Scientist: The target is a RapA2 cadherin-like domain-containing protein from Pseudomonadota.

Target sequence: MTVTITGTNDVPVIGGVASGAVTEDASAPNLSTGGALTIADVDAGQSSFAAQASTGGSNGYGSFTLAADGSWSYTADNSQAAIQQLATGQTISDSFTAVSSDGTASQVVTVTITQVKRSVTASRQCRPTERPARW

Starting nanobody, numbered sequentially along the chain: ELQLVESGGGLVQAGGSLTVSCAASGDTSNIGRMGWSRQAPGKERELVAEILKSGSTLYADTVKGRFTISRDNAKNTLYLQMNSLKPEDTAMYYCAYATANIHFGSEEHWGQGTQVTVSG

Computed backbone of the complex, before any changes:
């Protein structure tokens, strides 16, 4: 569909999938999910997103990617103690903000991570990362 | 560079209380979740408590009802109030902050630890 606009510039409208869910899977080294945002632009030069190659989630559990066409993905290391120690049915979340290429529109994308019973009852231990880099 | 320094550890009698704190300095602009872990001699490190950016808290079952995590964002300081302490709580206590960078993803930063010893 082609729309001809005369007059003023308008803020692009963002839609599509702005949420994702991931269930903890004890056998997977990484948890991942994704989706696609859409953007409707009344000006021809403002129909894309500012790409993000690796944005840390708001709580730091994982990282997001966002392509200019609105495709996004999320990955979190499944060995983290905060993920492994979730009780059945308990959730945690991460989010990032997608921004239109002209900077005028934004959309928060949120992923939830939920524990369901899939593994043996043996408890997982914290990752042995006991010495942070200080150099 | 984000730097974390724990303090407040010490020797306390069973049934007593202690507050440990963790001060952050340096680049604090991208801090996400914050938390405490502990490591007893001969054991692996375990997560004790977390506070998310939203303020939501999570606790290990072994400390629920006895420990309270809190933060003061104006001072960039994380606290753990430990009540009804037991000898089993004896450990080195570490704070950790997760950061979120728009170009480099998430990263965990750890302090050096503060020793808590519960006698009795």
């Amino acid at each position: 569909m082609t729309v001809t606009i005369t007059g003023t510039n308008d803020v692009p409208v963002i839609g599509g999938v702005a949420s994702g869910a991931v269930t903890e899977d004890a056998s997977a080294p990484n948890l991942s999910t994704g989706g696609a945002l859409t953007i409707a632009d009344v000006d021809a030069g403002q129909s894309s997103f500012a790409a993000q190659a690796s944005t840390g989630g708001s709580n730091g559990y994982g990282s997001f990617t966002l392509a200019a066409d609105g495709s996004w993905s999320y990955t979190a290391d499944n060995s983290q103690a905060a993920i492994q120690q979730l009780a059945t049915g308990q959730t945690i979340s991460d989010s990032f903000t997608a921004v239109s290429s002209d900077g005028t529109a934004s959309q928060v994308v949120t992923v939830t991570i939920t524990q369901v019973k899939r593994s043996v009852t043996a408890s997982r231990q914290c990752r042995p990362t006991e010495r942070p880099a200080r150099w | 560079e984000l730097q974390l320094v724990e303090s407040g550890g010490g020797l306390v009698q069973a049934g007593g209380s202690l507050t440990v704190s963790c001060a952050a300095s340096g680049d604090t602009s991208n801090i996400g979740r914050m938390g405490w872990s502990r490591q007893a001699p001969g054991k692996e490190r375990e997560l004790v408590a977390e506070i998310l950016k939203s303020g939501s808290t999570l606790y290990a079952d072994t400390v629920k009802g006895r420990f309270t995590i809190s933060r003061d964002n104006a001072k960039n300081t994380l606290y753990l109030q430990m009540n009804s302490l037991k000898p089993e709580d004896t450990a080195m206590y570490y704070c950790a902050y997760a950061t979120a960078n728009i170009h480099f993803g998430s990263e965990e930063h750890w302090g050096q630890g503060t020793q808590v010893t519960v006698s009795g």

Every structure and binding effect here, however plausible, is computed rather than measured.

Is complex formation favoured or disfavoured by changing the binder's Leu52 to Arg, in CDR2?

Colleague: Disfavoured, by prediction, so the starting sequence remains the working design. Leu52 rests against the target's Asn59 and Tyr61, whereas the mutant cannot be placed reliably. A compact hydrophobic side chain probably suits the tyrosine ring better than a long, charged one.

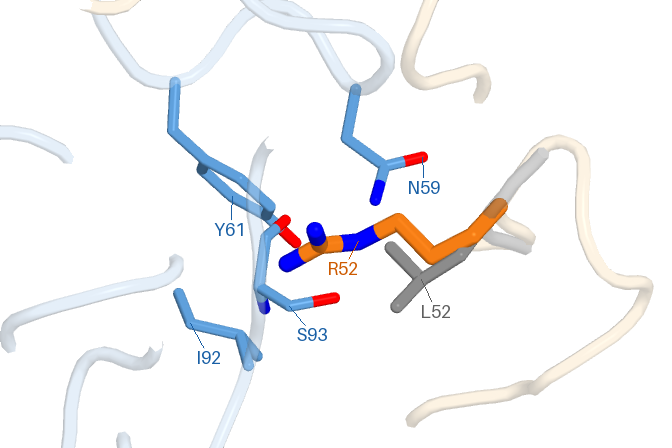
Leu52 to Arg, overlaid on the earlier pose, with the old side chain in gray, the new one in orange and target Asn59, Tyr61 and Ile92 in blue. In every panel, a dashed line is a polar contact in that particular model; only those that persist from model to model count as bonds in the text.

Scientist: True or false: a mutant with Arg33 to Pro in CDR1 and Ser106 to Arg in CDR3 would outperform the working design.

Colleague: False, it is predicted to bind far worse. Arg33 lies against the target's Asn59 and Tyr61 and hydrogen-bonds to Gln80 and the backbone of Asn59 and Gly60. Ser106 touches target Gly60 and bonds to the Gly62 backbone. The mutant has no dependable pose. Proline cannot supply arginine's hydrogen bonds, and arginine may crowd position 106, but the two effects cannot be separated.

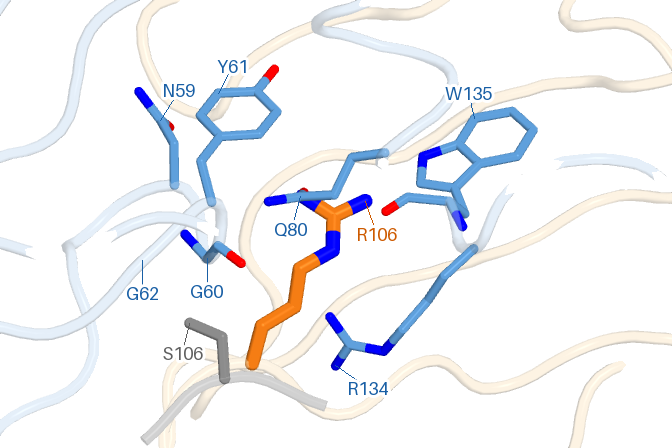
Ser106 to Arg, with target residues including Gly60, Tyr61 and Gly62.

Scientist: How would binding shift if the binder took on Gly105 to Pro, in CDR3?

Colleague: It is predicted to strengthen, and Pro105 joins the working design. Glycine's backbone hydrogen bond to target Ser54 gives way to proline packing against that residue. The binder's His103 gains its own backbone bond to Ser54 and a contact with target Gln52, while binder Ala100 moves from target Gly56 to Ser58. Proline restricts the backbone, which may hold CDR3 in a shape that fits.

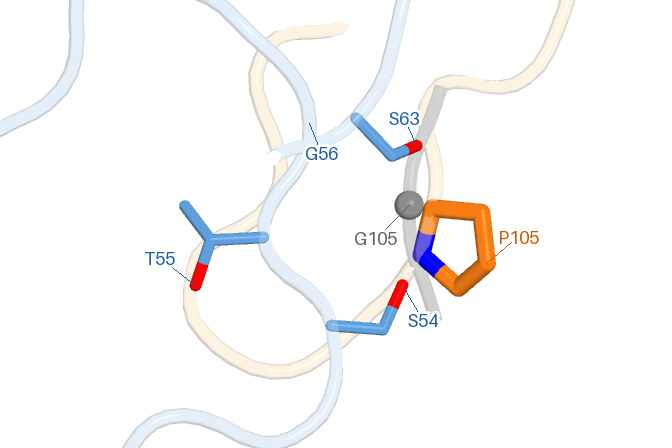
Gly105 to Pro, beside target Ser54, Thr55, Gly56 and Ser63.

Scientist: Does changing that Pro105 to Arg favour or disfavour the complex?

Colleague: It strongly disfavours it in the modelling. Proline's fit against target Ser54 is replaced by an uncertain binding arrangement. Arginine offers more hydrogen-bonding groups, but these apparently cannot make up for losing the ring.

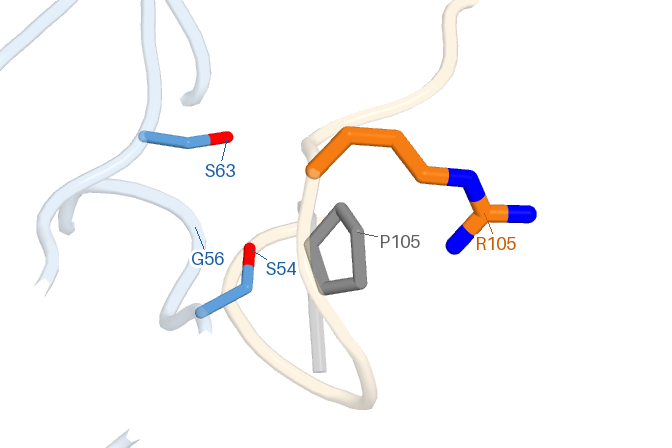
Pro105 to Arg, with target Ser54, Gly56 and Ser63.

Scientist: True or false: Pro105 to Asn would beat the working design.

Colleague: False, its predicted binding is much weaker, so Pro105 stays. Again the ring that meets target Ser54 is gone, and no convincing pose emerges. Since glycine, asparagine and arginine all trail proline, its shape and rigidity seem to matter more than size alone.

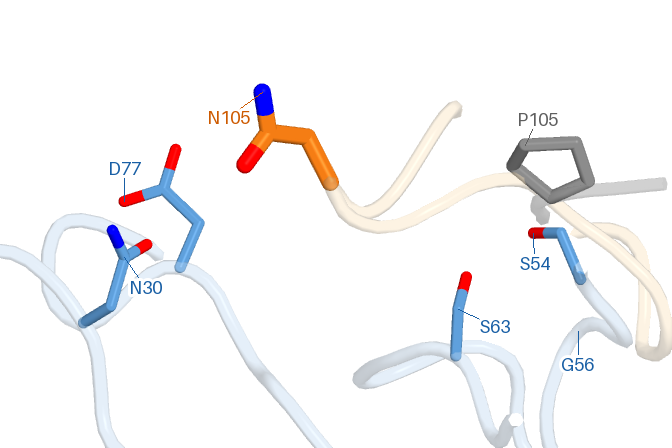
Pro105 to Asn, overlaid on the earlier pose near target Ser54, Gly56 and Ser63.

Scientist: What would Ile102 to Ser, also in CDR3, do to binding?

Colleague: It is expected to weaken it sharply. Either side chain only grazes target Ser54 and Thr55, so direct contacts explain little. However, the binder's neighbouring His103 loses its packing with target Gln52 and its backbone bond to Thr55. Branched isoleucine may support the loop shape that positions its neighbour.

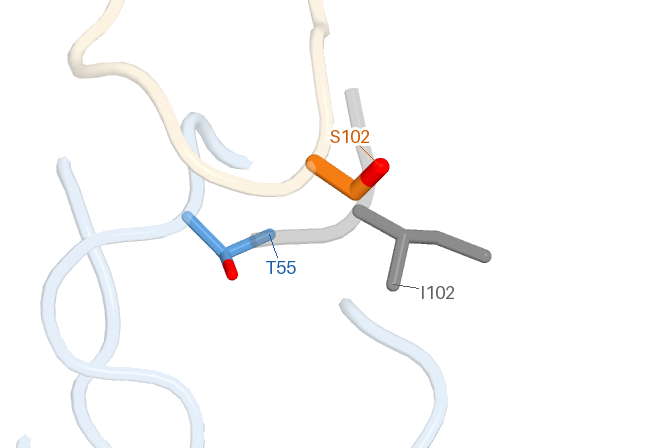
Ile102 to Ser, next to target Thr55.

Scientist: Is complex formation favoured by Leu58 to Phe in CDR2 together with Phe104 to Gly in CDR3?

Colleague: It is heavily disfavoured in the prediction. The binder's Leu58 only brushes target Tyr61, Gln90 and Ile92, while Phe104 pairs its backbone with that of target Ser54 and Gly56. The mutant's placement is unresolved. Glycine could loosen that pairing, or the larger ring at 58 could fit poorly, and neither mutation is tested alone.

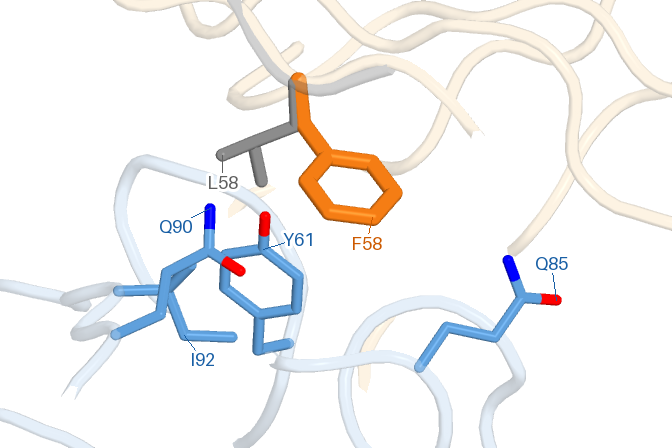
Leu58 to Phe, overlaid on the earlier pose near target Tyr61, Gln85, Gln90 and Ile92.

Scientist: True or false: Phe104 to Ile with Ser106 to Pro would outperform the working design.

Colleague: True, it is predicted to bind better, and both mutations are carried forward. Ile104 keeps the backbone bonds to target Ser54 and Gly56. Pro106 gives up serine's hydrogen bond to target Gly62 but lies across Gly56, Gly60 and Gly62, and the binder's Ile102 now settles against target Thr55. Glycines leave the target's backbone exposed, plausibly making a good seat for a proline ring, though the gain belongs to the pair.

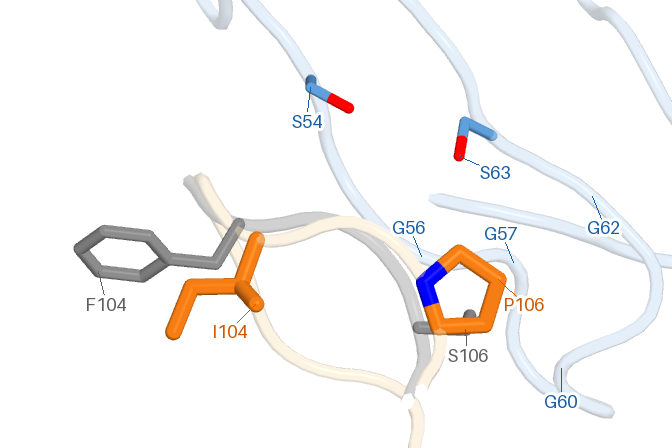
Phe104 to Ile and Ser106 to Pro, with target residues including Ser54, Gly56, Gly60 and Gly62.

Scientist: How would binding shift with Asn101 to Arg, in the same loop?

Colleague: It is predicted to strengthen, so Arg101 enters the working design. Both residues make the same backbone hydrogen bond with target Gly56, and the contacts do not explain the gain. Longer-range attraction to the target's acidic residues is possible, but that is conjecture.

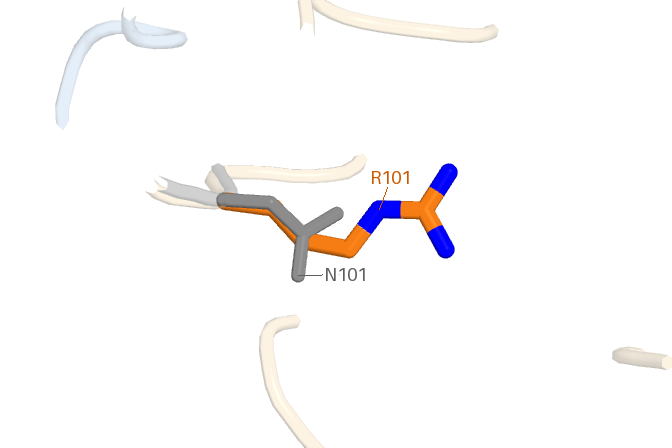
Asn101 to Arg, with no target residue close enough to be drawn.

Scientist: Back in CDR1, is the complex favoured or disfavoured by Arg33 to Lys?

Colleague: Strongly disfavoured, as modelled. Arg33 ties together the target's Asn59, Gly60, Tyr61 and Gln80, and with lysine there is no trustworthy pose. Positive charge alone therefore seems insufficient. Arginine's flat guanidinium group can donate hydrogen bonds across a wider span and lie against an aromatic ring, a combination lysine's amine probably cannot reproduce.

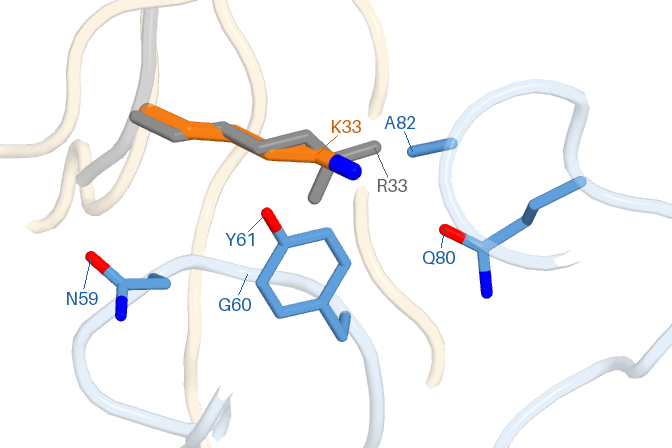
Arg33 to Lys, overlaid on the earlier pose among target Asn59, Gly60, Tyr61 and Gln80.

Scientist: True or false: Arg33 to Tyr with Ile104 to Gln would bind better than the working design.

Colleague: False, it is expected to fall far behind. How it would sit on the target is unclear. Tyrosine is unlikely to rebuild arginine's bonds to target Asn59, Gly60 and Gln80, whereas glutamine could in principle keep the backbone pairing with Ser54 and Gly56. The lysine result makes position 33 the likelier cause, without clearing Gln104.

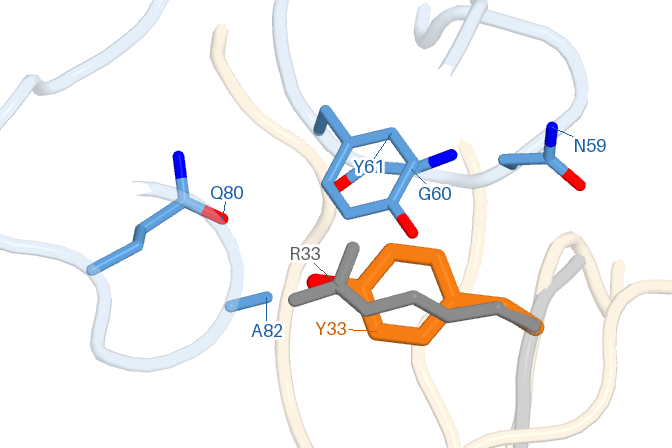
Arg33 to Tyr, overlaid on the earlier pose among target Asn59, Gly60, Tyr61 and Gln80.

Scientist: How would binding respond to Gly32 to Asn, next door in CDR1?

Colleague: The prediction is a steep drop. Gly32 makes only glancing contact with target Ser58 and Asn59, and the mutant finds no well-defined placement. There may be no room for a side chain, or CDR1 may need glycine's backbone freedom to position Arg33.

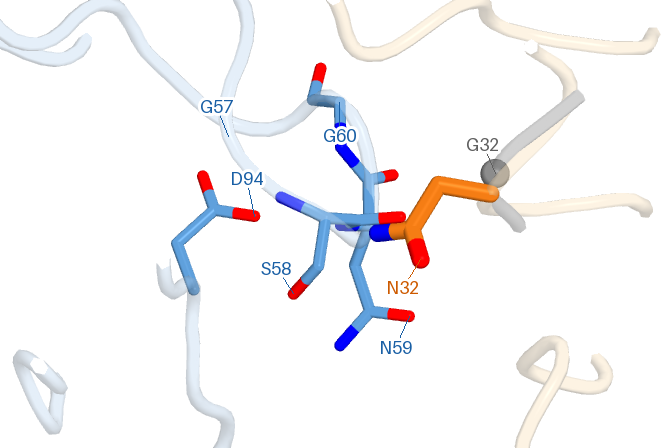
Gly32 to Asn, overlaid on the earlier pose near target Gly57, Ser58, Asn59 and Gly60.

Scientist: Does Lys53 to Ser, in CDR2, favour or disfavour complex formation?

Colleague: Neither; predicted binding is about the same, and Lys53 stays. Serine keeps the backbone hydrogen bond to target Asn59 and adds another bond to that residue. Such a bond may bring little because it replaces one with water.

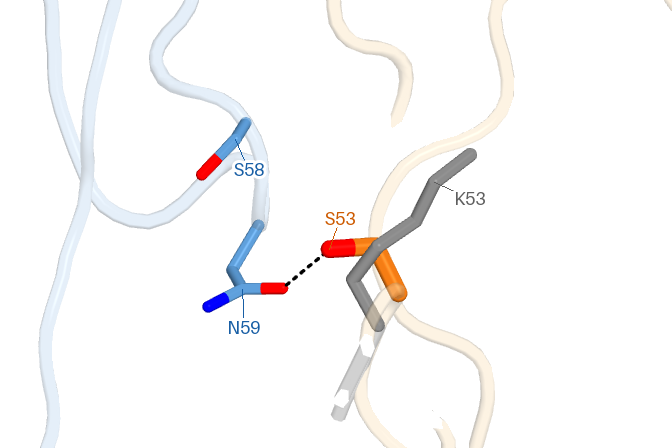
Lys53 to Ser, beside target Ser58 and Asn59.

Scientist: True or false: Lys53 to Arg would outperform the working design.

Colleague: False, the two roughly tie in the prediction, so lysine is kept. Arginine preserves the backbone bond to target Asn59 and also leans on Ser58. With lysine, serine and arginine faring alike, this position appears to contribute mainly through its backbone.

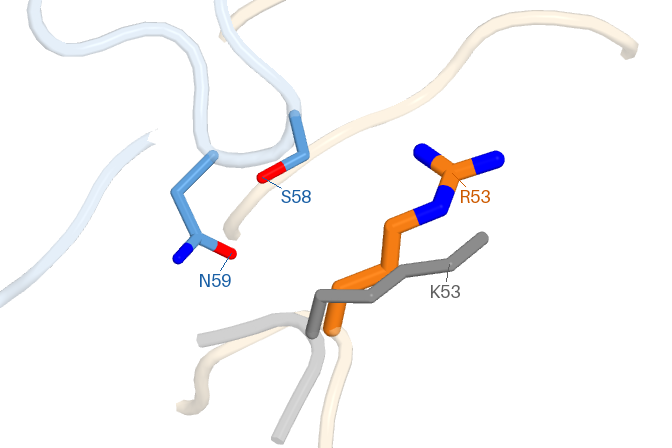
Lys53 to Arg, beside target Ser58 and Asn59.

Scientist: How would binding shift if CDR3 took on Ile104 to Val?

Colleague: It is expected to stay about level, and Ile104 is retained. Valine maintains the backbone pairing with target Ser54 and Gly56. Both side chains branch close to the backbone and suit an extended chain, so isoleucine's extra carbon seems dispensable.

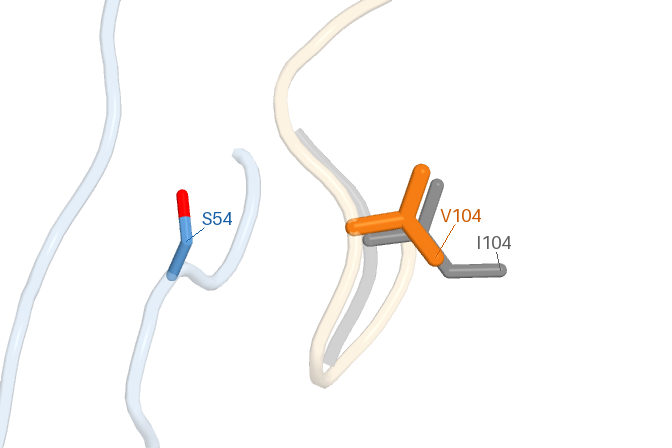
Ile104 to Val, next to target Ser54.

Scientist: Is complex formation favoured or disfavoured by Pro106 to Asn?

Colleague: Greatly disfavoured, by prediction. Asparagine still touches target Gly56 and Gly60 and adds a hydrogen bond to the Gly57 backbone, but loses the contact with Gly62. The new bond apparently cannot repay the loss of proline's fit and rigidity. That supports a role for Pro106 in the earlier paired gain, though it does not compare proline directly with serine.

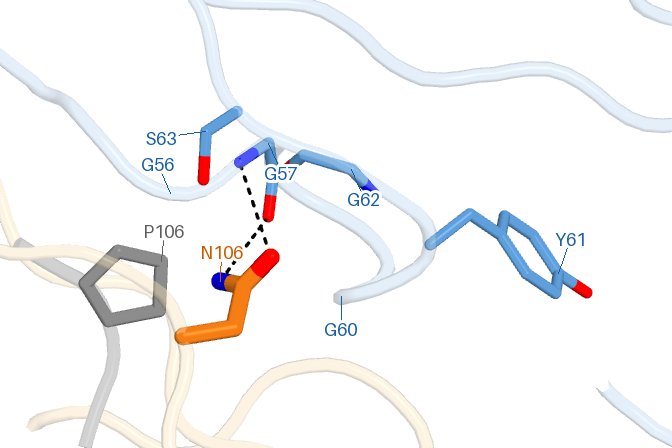
Pro106 to Asn, with target residues including Gly56, Gly57, Gly60 and Gly62.

Scientist: Which design ranks best overall?

Colleague: The one carrying Asn101 to Arg, Phe104 to Ile, Gly105 to Pro and Ser106 to Pro, all in CDR3. It is predicted to bind far better than the starting nanobody, and its interface is modelled with confidence.

Its sequence is: ELQLVESGGGLVQAGGSLTVSCAASGDTSNIGRMGWSRQAPGKERELVAEILKSGSTLYADTVKGRFTISRDNAKNTLYLQMNSLKPEDTAMYYCAYATARIHIPPEEHWGQGTQVTVSG

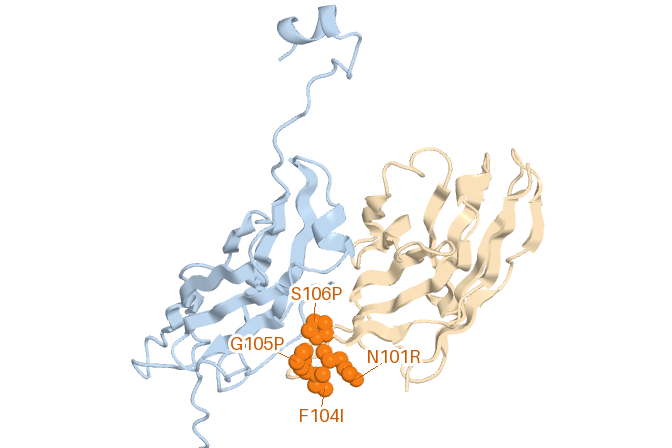
The whole final complex, with the target in pale blue, the binder in pale orange and the side chains that differ from the start as orange spheres.

Scientist: What does this target want from a binder?

Colleague: The predictions favour a binder that follows the target's glycine-rich loop from Gln52 to Gly62. Binder positions 101, 103 and 104 pair backbone to backbone with target Ser54 and Gly56, while prolines at 105 and 106 lie against the loop and probably stiffen CDR3. Isoleucine or valine serves at 104, isoleucine is much preferred to serine at 102, and arginine beats asparagine at 101 for reasons the contacts leave open.

Around target Asn59 and Tyr61, the predictions favour the binder's Arg33 for its hydrogen-bond network, a glycine at 32 and a hydrophobic leucine at 52. The binder's Glu50 also bonds to target Tyr61, and its framework Leu47 meets the target's helix at Ala81, Ala82 and Gln85, though neither position is varied. Binder position 53 accepts lysine, serine or arginine.

The changes to avoid, on these predictions, are replacing Arg33 even with lysine, putting asparagine at 32 or arginine at 52, and exchanging Ile102 or either proline for the polar residues tried. Extra side-chain hydrogen bonds appear to count for less here than keeping the binder's backbone matched to the target's.